Interviewer: The target is endodeoxyribonuclease RusA from Terriglobus.

Target sequence: MTAISLRVPLVPPSVNHYKLPIERRSRLGRTCLGFRVTPEGKAFKAAIAIAAKGQSIAPATQRERDKIRYYLAVTIVLGPGQRGDGDNFWKCIADGLVEAGVIHSDARVKVWHLELDDEDRTNPRTEIFASVMNGEK

Starting binder: NEEEEEELEEEGNRRLDALAAELNEIGRRLIEMQKNGKTSSKAFLRLLKRSDRVEREFDRVEDRVLAYQRRRRQ

The predicted pose of the binder on its target:
Amino acid sequence: MTAISLRVPLVPPSVNHYKLPIERRSRLGRTCLGFRVTPEGKAFKAAIAIAAKGQSIAPATQRERDKIRYYLAVTIVLGPGQRGDGDNFWKCIADGLVEAGVIHSDARVKVWHLELDDEDRTNPRTEIFASVMNGEK
Amino acid sequence: NEEEEEELEEEGNRRLDALAAELNEIGRRLIEMQKNGKTSSKAFLRLLKRSDRVEREFDRVEDRVLAYQRRRRQ
């Protein structure tokens, strides 16, 4: 499989609404900074996993994984009151694709495009196309 | 033996201090990058991943230290 199309019935959170800084006190009393995925972030990544249905475009061998180039095209269809301008949606989408096993690493995504669609706000969603790029060999 | 477990607990505590310092340094950098709008950079994304990894190691070491403490209290 060298390409996959996913339809996710949610708009992803931007990075500022995906992972939030948290200061916690450990069980032995040390203060540590960490980052936690928000409920919105968890829901979006779960929806990617459902849409992916265990499909993958990642190659089986580490040698191929080291050289593969992924292309990612994302259309976010905004819902009511959503603007999306200036926001960074990449991290939540990329994490979701990796965690679902669609791609093995977001570091190998070499080209990605984002389109924001505000023409019909009654059906908010994210459409993801991911493919293996034919290398120039 | 008791001496070996005490040394392991002490070593674990030193490791936890180092890991906490690393988490706090990574966290400060990430917060600063968020304030400056640098959250799309590869450096930011790499640091987020590193924060997750170091936090898992911290929790693993803390579990071991807690286990040593429980055995010594019994």

Designer: Every structure and outcome here comes from computation, not from an assay.

Interviewer: Is the variant with K to R at binder position 49 worse at binding than the starting design?

Designer: No, it is predicted to be equivalent, so K49 stays. That lysine, on helix 2, has no stable partner. Arginine forms a salt bridge with target D106 but also approaches the positive target K91, so attraction and repulsion may cancel.

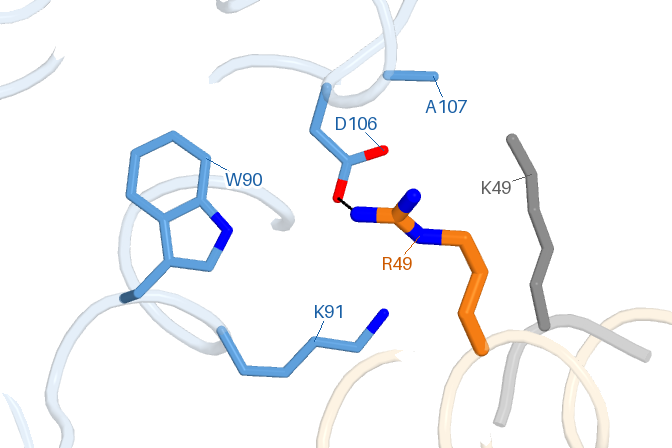
K to R at position 49, with the old side chain gray, the new one orange, and target W90, K91, D106 and A107 blue. Throughout, dashed lines are the polar contacts of just the one model drawn; the text goes by what most predictions agree on, which may be fewer bonds.

Interviewer: Would A to Y at position 20 be a step backward?

Designer: Yes, predicted binding worsens sharply. The alanine on helix 1 just grazes target R30 and C32, and with tyrosine no reliable complex emerges. There is probably too little room for a ring.

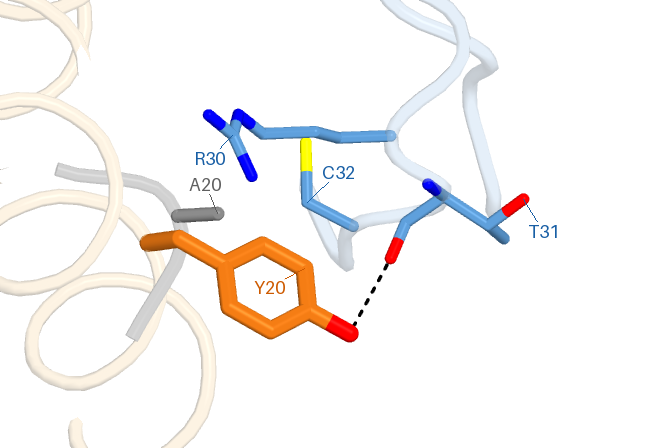
A to Y at position 20, with target R30, T31 and C32.

Interviewer: Better, worse or tie: N to Q at position 24 with E to Y at 55?

Designer: Worse, by prediction. Binder N24 hydrogen-bonds to the backbone of target T31 and L33, while the longer glutamine keeps only T31. Tyrosine trades the salt bridges from binder E55 to target R24 and R36 for a faint touch on L33. Either loss could matter.

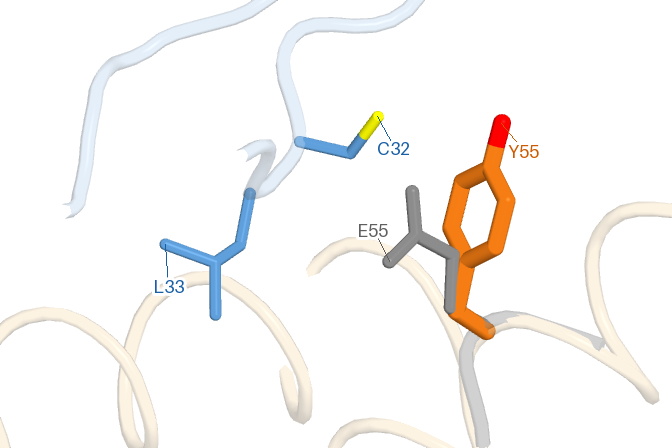
E to Y at position 55, with target C32 and L33, the old binder laid onto the new pose.

Interviewer: Does the binder do worse with L to F at position 16, D to W at 17, S to N at 40 and F to L at 58?

Designer: Yes, it is predicted to be far worse, with no dependable placement. Originally, binder L16 and F58 pack against target R30 and binder D17 pairs with its charge, while binder S40 only skims target N88. Disrupting the surroundings of R30 is a plausible cause, though no mutation is isolated.

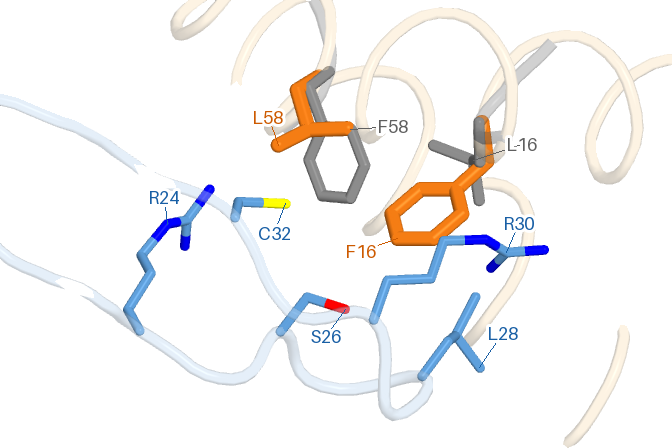
L to F at position 16 and F to L at 58, laid onto the earlier pose, with target S26, L28, R30 and C32.

Interviewer: Would E to Y at position 62 set the binder back?

Designer: Yes, expected binding falls steeply. Binder E62 hydrogen-bonds to target S26 and the backbone of R27 and L28, and forms a salt bridge with R27. A bulky, neutral tyrosine presumably cannot grip that loop as a carboxylate does, and the binder's position becomes uncertain.

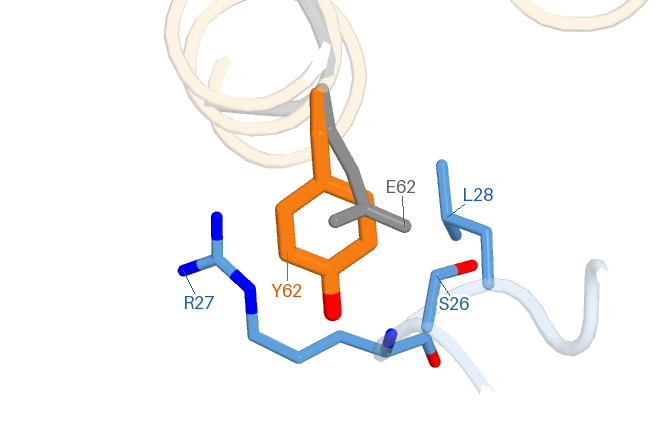
E to Y at position 62, laid onto the earlier pose, with target S26, R27 and L28.

Interviewer: How would you tag N to A at position 13, R to K at 28, I to Y at 31 and D to G at 63?

Designer: Far worse in the prediction, with no trustworthy pose. The mutations remove side chains that hydrogen-bond to target R30 from position 13, pack against target P21 and L33 from 31, and pair with target R27 from 63. Binder R28 only brushes target L33. Glycine may also weaken helix 2, but the blame cannot be divided.

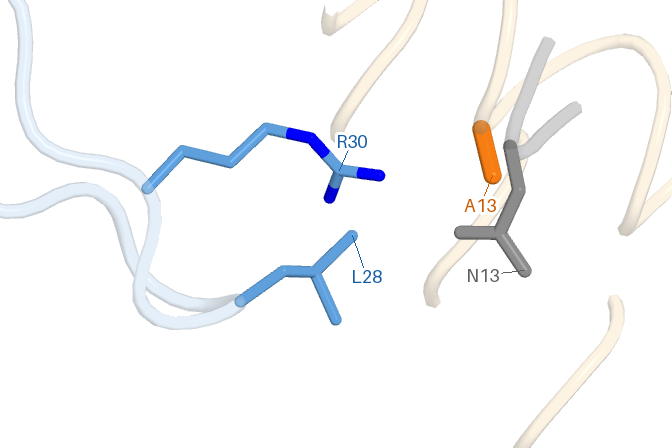
N to A at position 13, with target L28 and R30.

Interviewer: Is D to E at position 52 worse than the best design so far, still the starting one?

Designer: No, it is predicted to be better, and it is carried forward. Glutamate keeps the salt bridge to target K19 and adds one to K91, despite nearing the negative target D95. Binder K49 also pairs with target D106. The longer side chain may bridge the target's lysines more comfortably.

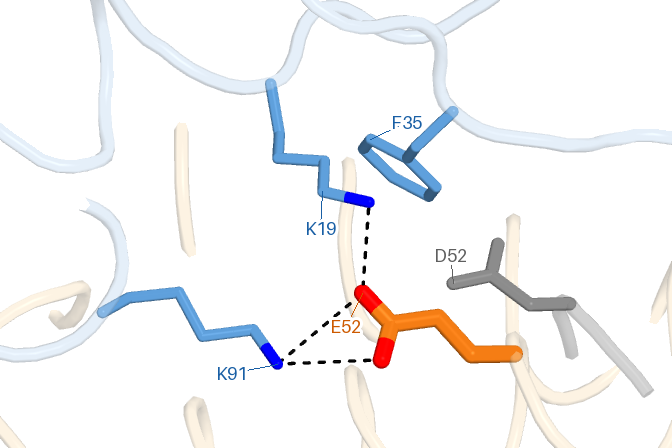
D to E at position 52, with target K19, F35 and K91.

Interviewer: Would L to F at position 48 be a step backward?

Designer: Yes, modelled binding worsens. Leucine lies against target K19, F35 and K91. Phenylalanine loses K91, and binder T39 loses its backbone hydrogen bond to target N88. The rigid ring may shift how the binder sits.

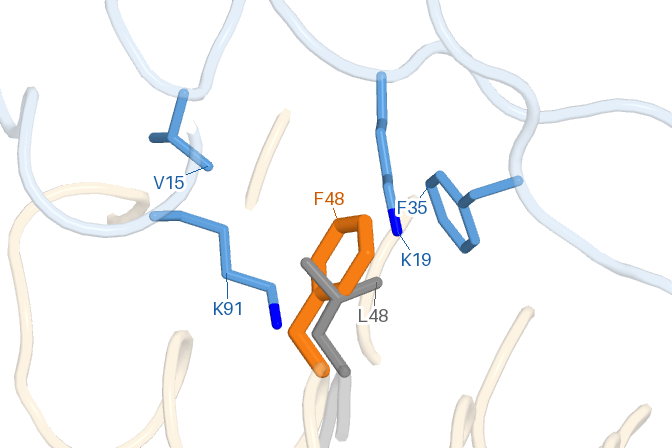
L to F at position 48, with target V15, K19, F35 and K91.

Interviewer: Give a verdict on I to S at position 31, L to F at 48, S to N at 51 and E to D at 52.

Designer: Worse, as computed. Serine gives up the isoleucine's packing against target P21 and L33, which may outweigh binder N51 settling against target F35. Here binder F48 and D52 both reach target K91, so that contact alone cannot explain their earlier results.

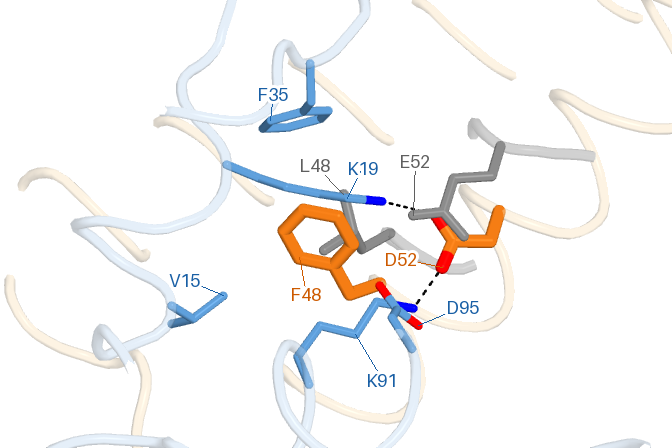
L to F at position 48 and E to D at 52, with target K19, F35, K91 and D95.

Interviewer: Is the variant with S to F at position 51 worse at binding?

Designer: No, it is predicted to be about equal, and it is not kept. Serine hardly reaches target F35, whereas the ring packs against G34 and F35. However, binder L48 leaves target F35 and binder E55 loses target R24, among the losses that may offset the gain.

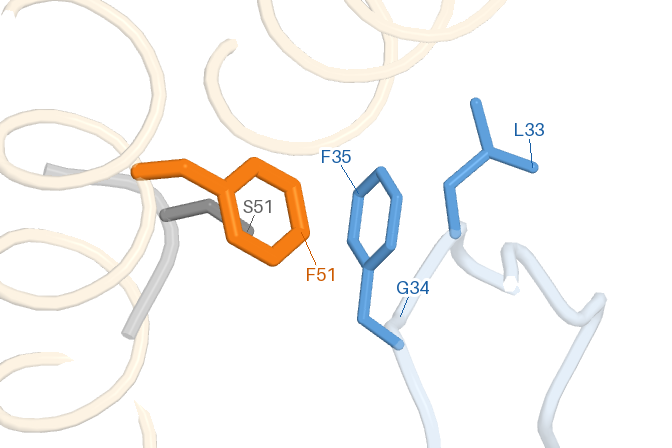
S to F at position 51, with target L33, G34 and F35.

Interviewer: Would N to H at position 13, Q to M at 34, N to D at 36 and D to S at 59 be a step backward?

Designer: No, a predicted step forward, and all four join the best design so far. Methionine packs against target N16 and F35, which glutamine only grazes, and histidine preserves the hydrogen bonding to target R30. Position 36 still has no steady partner, and serine gives up a salt bridge to target R24. The nonpolar packing is a plausible source of the gain, but it is not isolated.

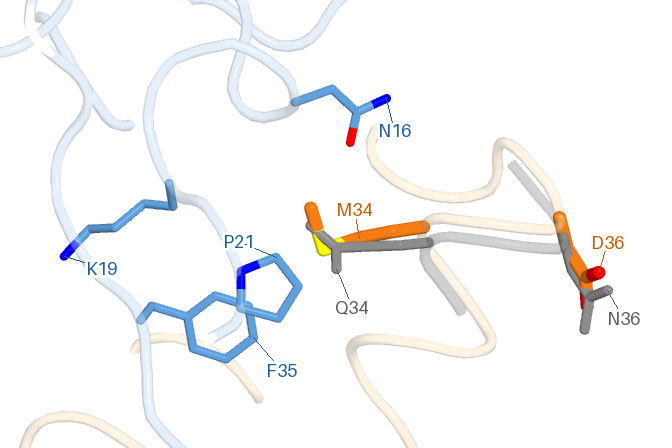
Q to M at position 34 and N to D at 36, with target N16, K19, P21 and F35.

Interviewer: Better, worse or tie: F to H at position 44 with F to L at 58?

Designer: Worse, the prediction says. Histidine keeps the contact with target V15 and adds a hydrogen bond to N16, but the binder's loop loses hydrogen bonds to target G86 and N88. Leucine scarcely meets target S26, where phenylalanine covers S26, R30 and C32. Either mutation could be responsible.

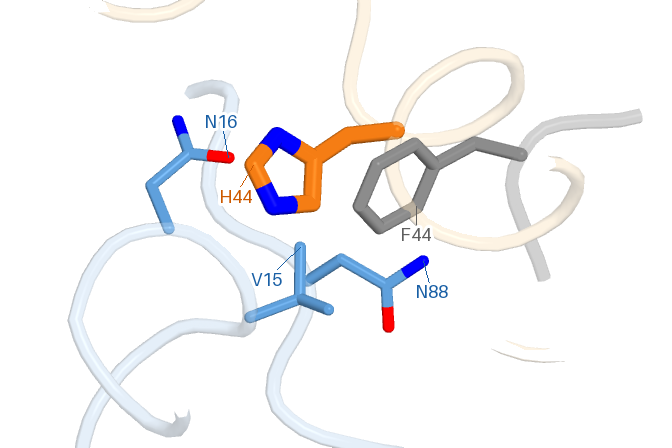
F to H at position 44, with target V15, N16 and N88.

Interviewer: Is binding worse with N to H at position 24, I to R at 31, M to D at 34 and Q to H at 69?

Designer: Yes, it is predicted to be worse. Binder H24 drops the hydrogen bonds to the backbone of target T31 and L33, and binder D34 loses the packing against target N16 and F35. These look like the main costs, since arginine still rests on target P21 and position 69 loses only a slight touch on target L28.

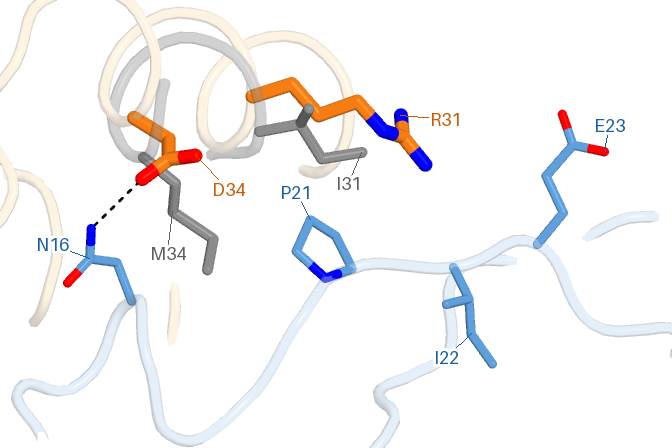
M to D at position 34 and I to R at 31, with target N16, P21, I22 and E23, the old binder laid onto the new pose.

Interviewer: Would K to R at position 49 together with S to F at 51 set the binder back?

Designer: No, predicted binding improves, and both are kept. Arginine retains the salt bridge to target D106. Phenylalanine packs against target G34 and F35 where serine has no lasting contact, and binder I31 regains target L33, though binder L48 leaves F35. Each mutation alone ties in an earlier design, so the gain may depend on their pairing or on the mutations adopted since.

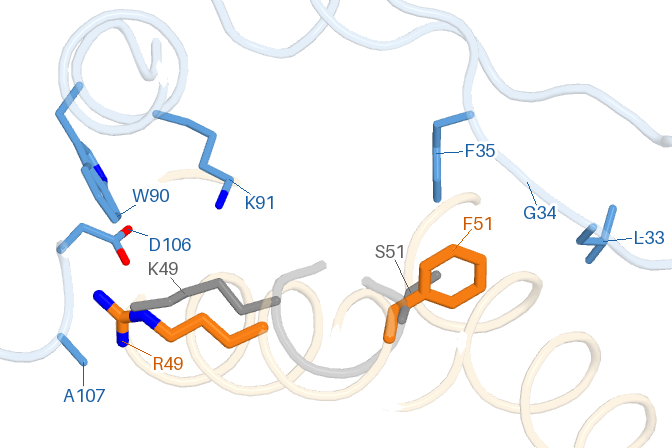
K to R at position 49 and S to F at 51, with target G34, F35, K91 and D106.

Interviewer: How would you tag D to E at position 17, G to M at 27, E to L at 55 and F to Y at 58?

Designer: Far worse by computation, with no convincing complex. Beforehand, binder D17 and F58 both engage target R30, while binder G27 and E55 lightly touch the target strand from L33 to F35. Methionine may crowd that strand, or the fit around R30 may suffer, but the contacts cannot settle it.

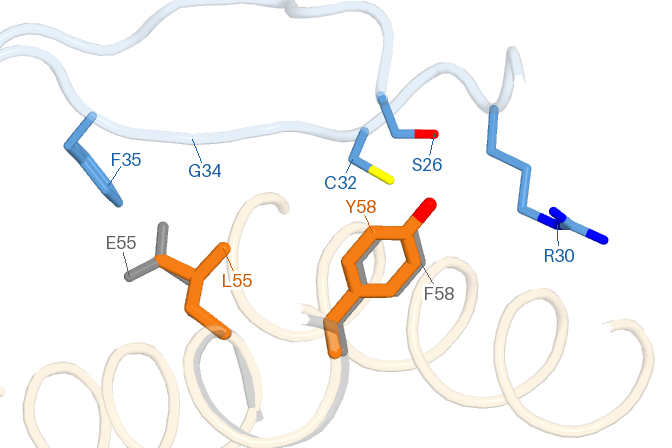
F to Y at position 58 and E to L at 55, laid onto the earlier pose, with target S26, R30, C32, G34 and F35.

Interviewer: Is R to P at position 28 with L to K at 45 worse than the best design so far?

Designer: Yes, it is predicted to be worse. Position 28 still touches target L33 and position 45 still touches target W90, but binder I31 loses L33 and binder R49 loses target D106. Proline may distort helix 1, and lysine may suit the tryptophan less well than leucine does.

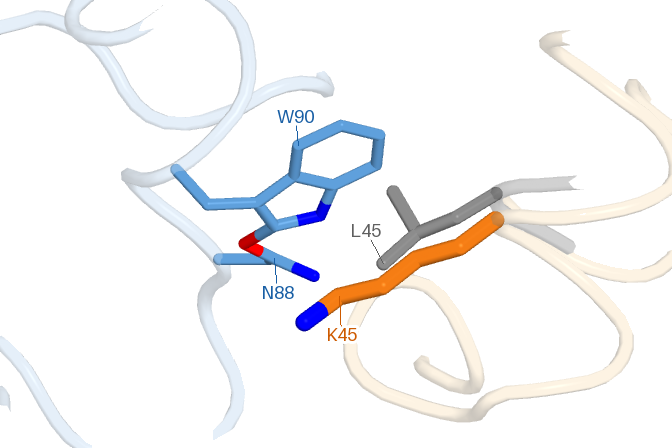
L to K at position 45, with target N88 and W90.

Interviewer: Which design comes out best overall?

Designer: The one carrying H13, M34, D36, R49, F51, E52 and S59. It is predicted to bind far better than the start, with a confidently modelled interface.

Its sequence: NEEEEEELEEEGHRRLDALAAELNEIGRRLIEMMKDGKTSSKAFLRLLRRFERVEREFSRVEDRVLAYQRRRRQ

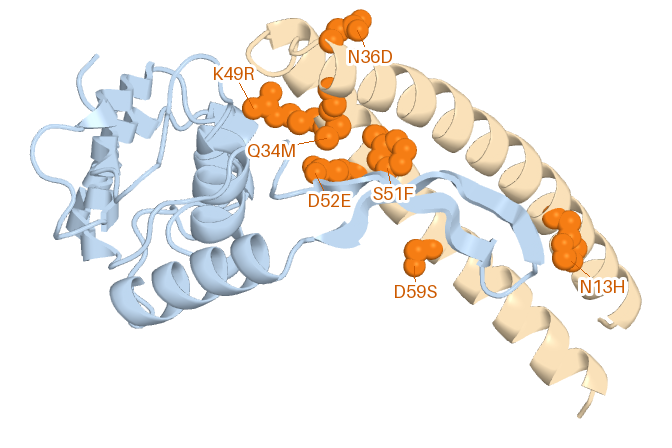
The final complex, with the target pale blue, the binder pale orange, and side chains that differ from the start as orange spheres.

Interviewer: What does this target want from a binder?

Designer: Around target S26 to R30, the predictions favor acidic and hydrogen-bonding side chains backed by nonpolar ones. Binder E62 has the clearest support. Binder D17, D63, L16, F58 and histidine or asparagine at 13 also engage this stretch, though their evidence comes from combined mutations.

Along target T31 to F35, they favor a binder asparagine at 24 to bond with the backbone, and hydrophobic packing from binder I31, M34 and F51. Near target K19, K91 and D106, they favor leucine at binder position 48, glutamate at 52 and a positive charge at 49.

They disfavor tyrosine at binder position 20 or 62 and phenylalanine at 48. Less certainly, they argue against leucine at 58, polar replacements at 31, aspartate at 34, and new proline or glycine in the helices. They tend to reward added contacts when the existing anchors stay in place.